Our target was an AsnC family transcriptional regulator from a Chloroflexota bacterium, or possibly one domain of it: MRGYVLVGTDVGAARGVTKGLERIETEHCKILSVDTVTGQYDVIVQLEAASLDELGRAITEDVATINGVVSTLTCLVVNLS

We began with this antibody Fv: VH: QVQLVQSGAEVKKPGSSVKVSCKASGGSLSSGRISWVRQAPGQGLEWMGWISANSGNTNYAQKFQGRVIITADESSNTAYMELNSLKSEDTAVYYCAKEQFDFPGLGTFTPTGAFDIWGQGTMVTVSS VL: DIVLTQTPLSLPVSLGDQASISCRSSQSLLNRFGNTLLHWYLQKPGQSPKLLIYKVSNRASGVPDRFSGSGSGTDFTLKISRVEAEDLGVYFCSQGLSSPITTFGAGTKLELK

The site spanned a helical stretch at Ile59–Asp62, a loop at Ala64–Val69 and a strand at Val70–Thr74, along with Gly8–Val11 and Gly39–Asp42. Numbering runs sequentially along each chain. Antibody residues are marked VH or VL, and unmarked ones belong to the target. All structures and binding outcomes here were computer predictions, and none was measured.

We opened with VH Ser30Asn, in CDR-H1, where the serine only grazed Glu61. The variant scored level with the start, which remained the working design. The longer asparagine rested against Glu61, apparently to little benefit.

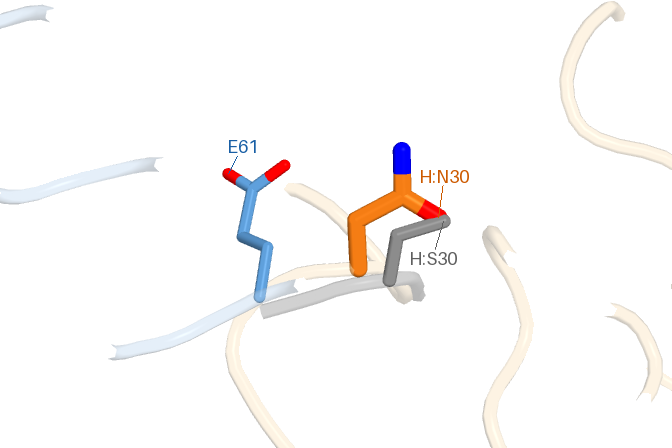
VH Ser30Asn beside Glu61, with the old side chain gray, the new one orange and target residues blue. These views use one predicted model apiece and draw its polar contacts as dashes; the text counts only contacts that most of the models share.

The second round paired VH Arg33Lys with VL Arg32Phe. The VH arginine lay against Thr65, while the VL arginine, in CDR-L1, formed a salt bridge with Asp42 and a hydrogen bond to the Gln40 backbone. The pair scored below the working design and was dropped. No reliable pose emerged. Phenylalanine can make neither polar interaction, a plausible cause, though the edits were not separated.

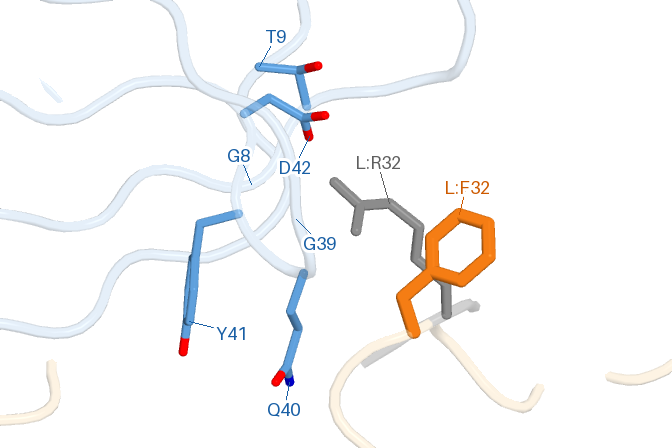
VL Arg32Phe with Gln40, Tyr41 and Asp42.

Next came VH Asn54Ser/VL Pro100Ser. The CDR-H2 asparagine hydrogen-bonded to Asp62 and the Glu61 backbone, and the CDR-L3 proline just brushed Asn67. This scored above the start and became the working design. VH Ser54 kept both bonds and nestled against Glu61, while VL Ser100 bonded to Asn67. VH Gly32 also gained a backbone bond with Thr60, although VH Glu74 came near the like-charged Glu61. The added hydrogen bonds may explain the gain, but neither edit could claim it alone.

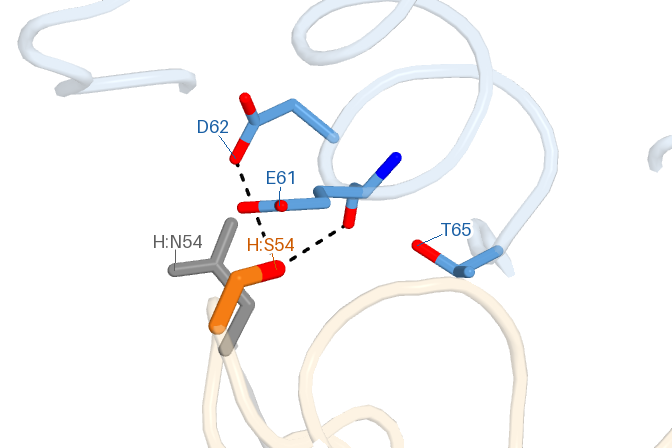
VH Asn54Ser with Glu61, Asp62 and Thr65.

In round four we tried VL Phe33Thr/Ser100Asn. The CDR-L1 ring lay against Gly8, Gln40, Tyr41, Val70 and Ser71, and the serine held its bond to Asn67. The result scored far below the working design and was discarded. The complex could not be modelled with confidence. Threonine is probably too small to cover that broad patch, though the asparagine may have contributed.

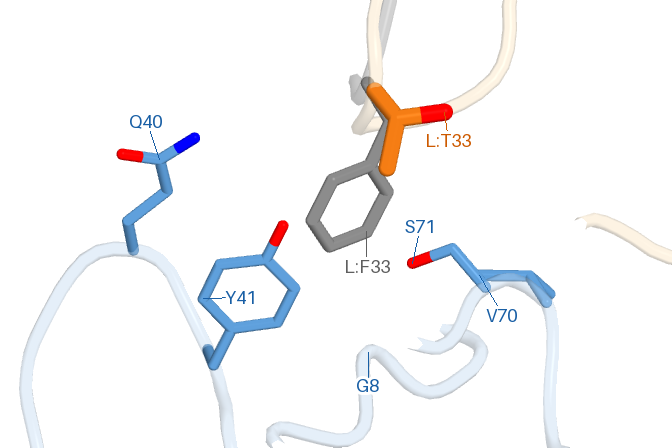
VL Phe33Thr with Gly8, Gln40, Tyr41, Val70 and Ser71.

VL Ser99Thr altered a CDR-L3 serine that hydrogen-bonded to Asp10 and the Gly68 backbone. It scored about the same, so we kept serine. Threonine made both bonds, suggesting room for an extra methyl group, while VH Ser54 eased away from Glu61.

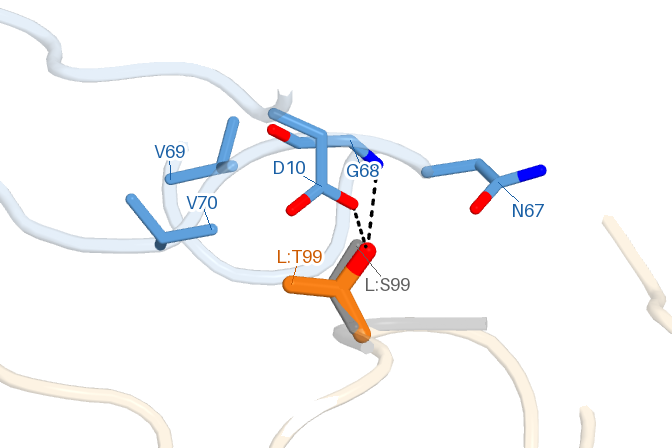
VL Ser99Thr with Asp10 and Gly68.

Round six made a single edit, VL Arg32Glu. The arginine was then bonding to the Thr9 and Gln40 backbones as well as pairing with Asp42. The variant scored far below the working design and was rejected. It had no dependable pose. Glutamate would likely repel Asp42 and cannot donate hydrogen bonds to backbone carbonyls, which fitted the earlier loss with phenylalanine here.

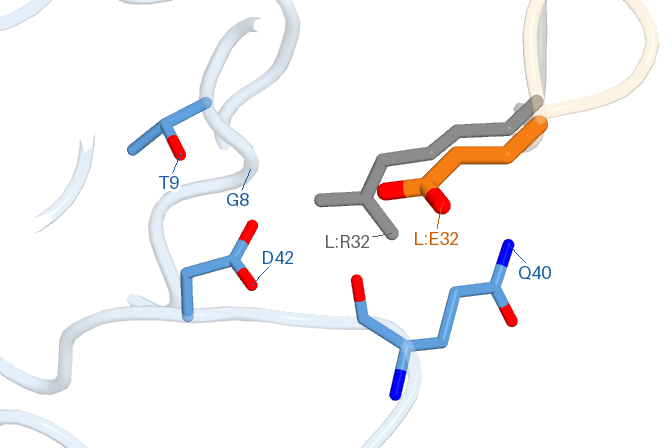
VL Arg32Glu with Thr9, Gln40 and Asp42.

We then turned to VH Asn57Glu, at a CDR-H2 position with no consistent target contact. This scored above the working design and replaced it. The glutamate lay against Asn67 and hydrogen-bonded to its backbone, although VH Ser54 lost its packing against Glu61. The extra reach probably brought an idle position into play.

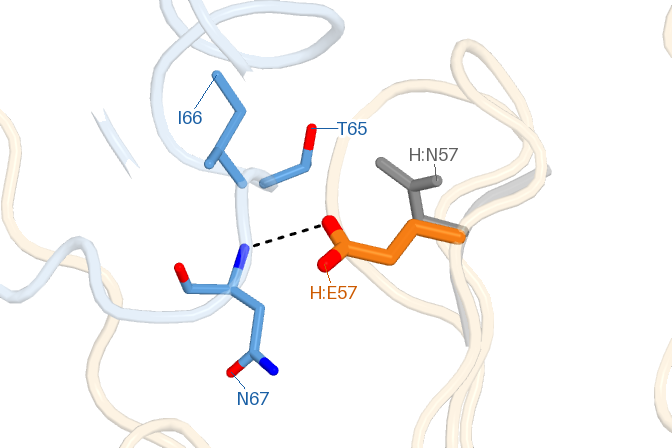
VH Asn57Glu with Thr65, Ile66 and Asn67.

Round eight combined VL Phe33Trp/Ser99Arg. The phenylalanine covered its patch around Tyr41 and Val70, and the serine bonded to Asp10 and Gly68. Together they scored below the working design, and we kept neither. Tryptophan touched the same residues as phenylalanine, but arginine traded the serine's partners for Val70 and the Ala64 and Val69 backbones. VL Arg32 also lost its bond to Gln40. Either bulkier side chain might have disturbed the fit.

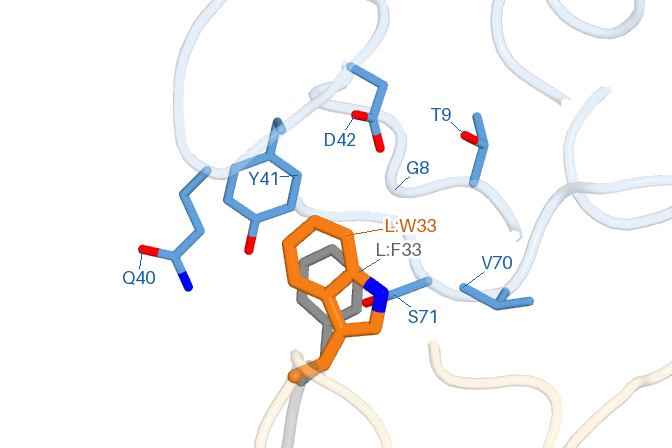
VL Phe33Trp with Gly8, Gln40, Tyr41, Val70 and Ser71.

The ninth round brought VH Ser52Ala/Phe109Val. The CDR-H2 serine hydrogen-bonded to Thr65, while the CDR-H3 phenylalanine leaned on Ile59 and Thr60 and paired its backbone with Thr72. This scored far above the working design, and both edits went forward. Alanine scarcely reached Thr65. Valine kept Ile59 and the backbone pairing, and VH Phe103 settled against Thr60. The bonds from VH Ser54 to Glu61 and from VL Ser100 to Asn67 disappeared. Valine suits strand conformations and may have let the loop seat better, but the contacts alone did not explain so large a gain.

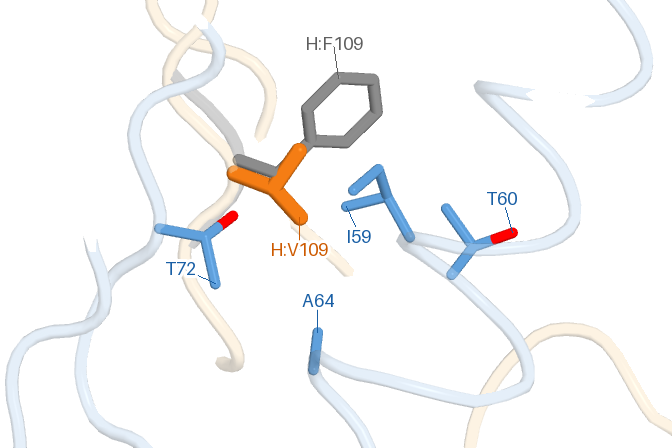
VH Phe109Val with Ile59, Thr60 and Thr72.

With VH Ser31Gly/VL Ser99Val, we changed a CDR-H1 serine that skimmed Thr60 and Glu61 and a serine that now had a backbone bond to Asp10. The pair scored on a par with the working design, which stood. Glycine stayed peripheral, valine rested on Asp10 and Gly68, and VH Gly32 lost its bond to Thr60. VL position 99 seemed to tolerate a small side chain even without a hydroxyl.

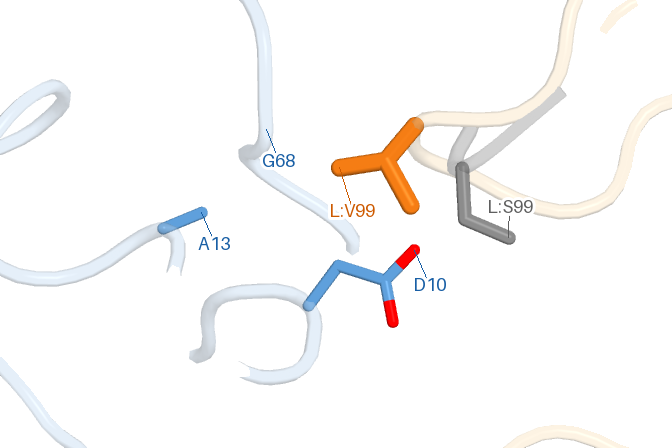
VL Ser99Val with Asp10, Ala13 and Gly68.

VH Thr110Glu followed, at a CDR-H3 threonine in faint contact with Val70 and Ser71. It scored above the working design and was adopted. Glutamate lay against Ser71 and hydrogen-bonded to it, while VH Val109 gained another bond to Thr72. A longer hydrogen-bond acceptor probably secured the loop along this strand.

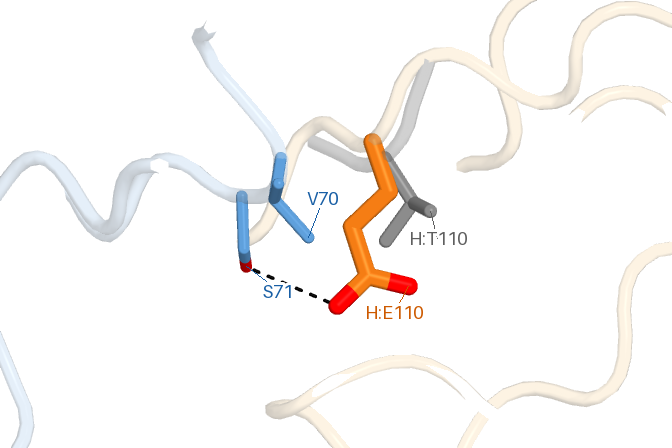
VH Thr110Glu with Val70 and Ser71.

In round twelve we tried VH Arg33Lys/Leu106Pro. The CDR-H1 arginine rested on Thr65 and now bonded to the Thr65 and Ile66 backbones, while the CDR-H3 leucine hardly met Leu73. Scoring above the working design, this pair took its place. Lysine kept only the packing, proline remained marginal, and VH Ser28 gained a bond to Glu61. Proline may have stiffened the loop, but the contacts left the cause unclear. Lysine's acceptability here pointed to VL Arg32Phe as the likelier problem in round two.

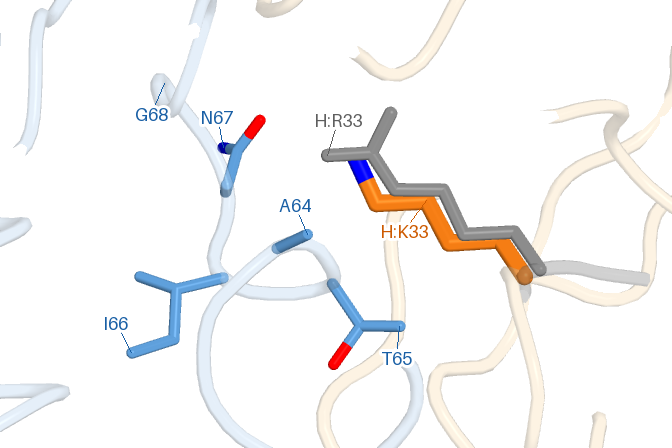
VH Arg33Lys with Thr65 and Ile66.

Then came VH Val109Phe/VL Ser98Tyr. The valine sat against Ile59 with its backbone bonded to Thr72, and the CDR-L3 serine lightly touched Asp10 and Asn67–Val70. The variant scored far below the working design and was set aside. Phenylalanine kept those contacts and regained Thr60, while tyrosine only grazed Asp10. This agreed with round nine in suggesting a preference for valine, but the bulky tyrosine could also have been responsible.

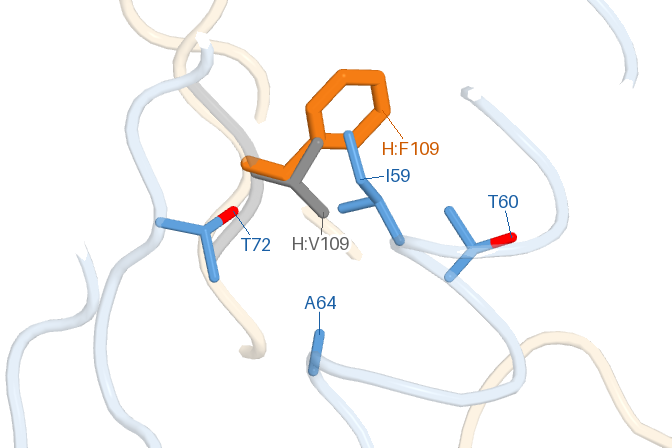
VH Val109Phe with Ile59, Thr60 and Thr72.

Round fourteen tested VH Ser31Thr/VL Asn31Ile. The serine sat at the fringe of Thr60 and Glu61, and the CDR-L1 asparagine lay against Val70. It scored no differently to speak of, and the working design stayed. Both replacements kept the same contacts, so a more hydrophobic partner for Val70 brought no evident advantage.

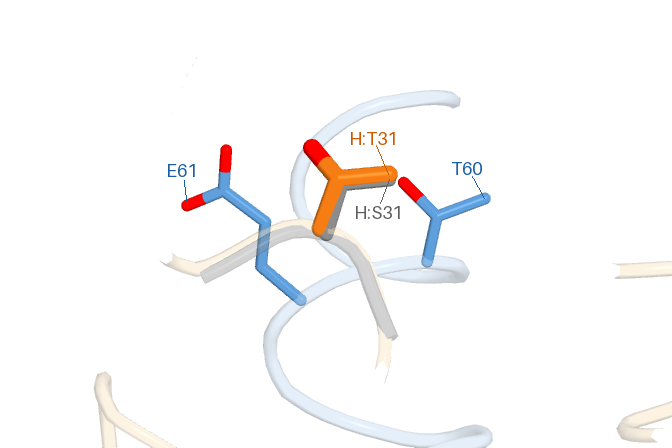
VH Ser31Thr with Thr60 and Glu61.

We also tried VH Ser31Ile/Glu110Ala, replacing that same peripheral serine and the glutamate bonded to Ser71. These edits scored below the working design and were left out. Isoleucine pressed against Glu61, and VH Ser28 lost its bond there. Alanine still touched Ser71 but could not hydrogen-bond through its side chain. That loss fitted round eleven, although isoleucine may have shared the blame.

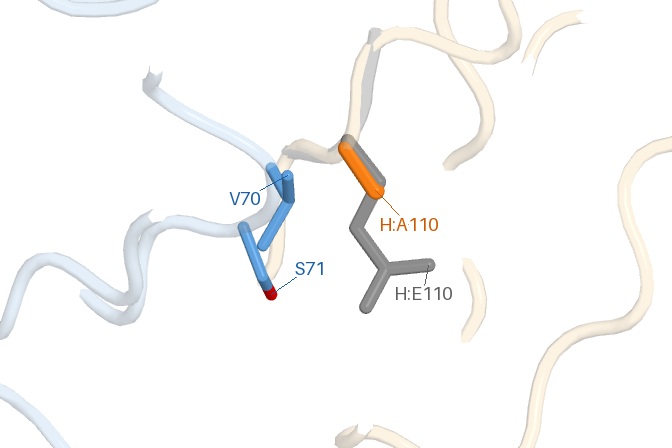
VH Glu110Ala with Val70 and Ser71.

The best design was therefore the one from round twelve, which scored far above the start and had a confidently predicted interface. It carried VH Arg33Lys/Ser52Ala/Asn54Ser/Asn57Glu/Leu106Pro/Phe109Val/Thr110Glu and VL Pro100Ser: VH: QVQLVQSGAEVKKPGSSVKVSCKASGGSLSSGKISWVRQAPGQGLEWMGWIAASSGETNYAQKFQGRVIITADESSNTAYMELNSLKSEDTAVYYCAKEQFDFPGPGTVEPTGAFDIWGQGTMVTVSS VL: DIVLTQTPLSLPVSLGDQASISCRSSQSLLNRFGNTLLHWYLQKPGQSPKLLIYKVSNRASGVPDRFSGSGSGTDFTLKISRVEAEDLGVYFCSQGLSSSITTFGAGTKLELK

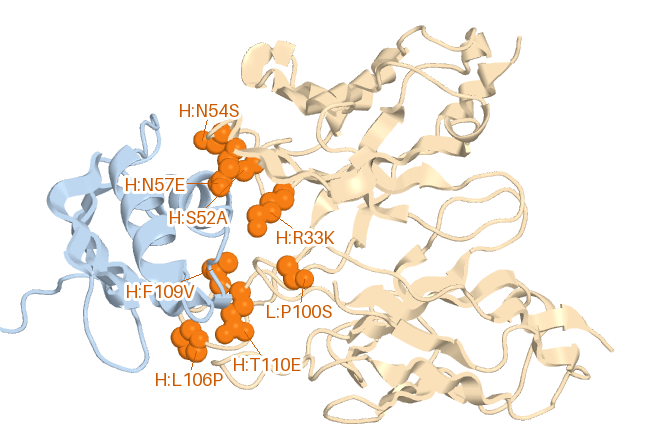
The final complex, with the target pale blue, the binder pale orange and side chains changed from the start shown as orange spheres.

So what did this target want? The predictions favored a positive hydrogen-bond donor at VL Arg32, facing Asp42 and the nearby backbone, and an aromatic ring at VL Phe33 over the Tyr41 and Val70 patch. They favored CDR-H3 backbone pairing with Thr72 and Thr74, probably with compact VH Val109 against Ile59, and a long acceptor, VH Glu110, for Ser71. Small polar VH Ser28 and Ser54 met the acidic Glu61 and Asp62, while aromatic VH Phe101 and Trp50 covered Thr60 and Asn67. Glutamate also helped at VH position 57, although its Asn67 contact did not persist in the final model.

The clearest thing to avoid was negative charge facing Asp42. Less certainly, since those edits came in pairs, the predictions disfavored shrinking or enlarging VL Phe33 and placing bulky side chains at VL positions 98 and 99 or VH position 109.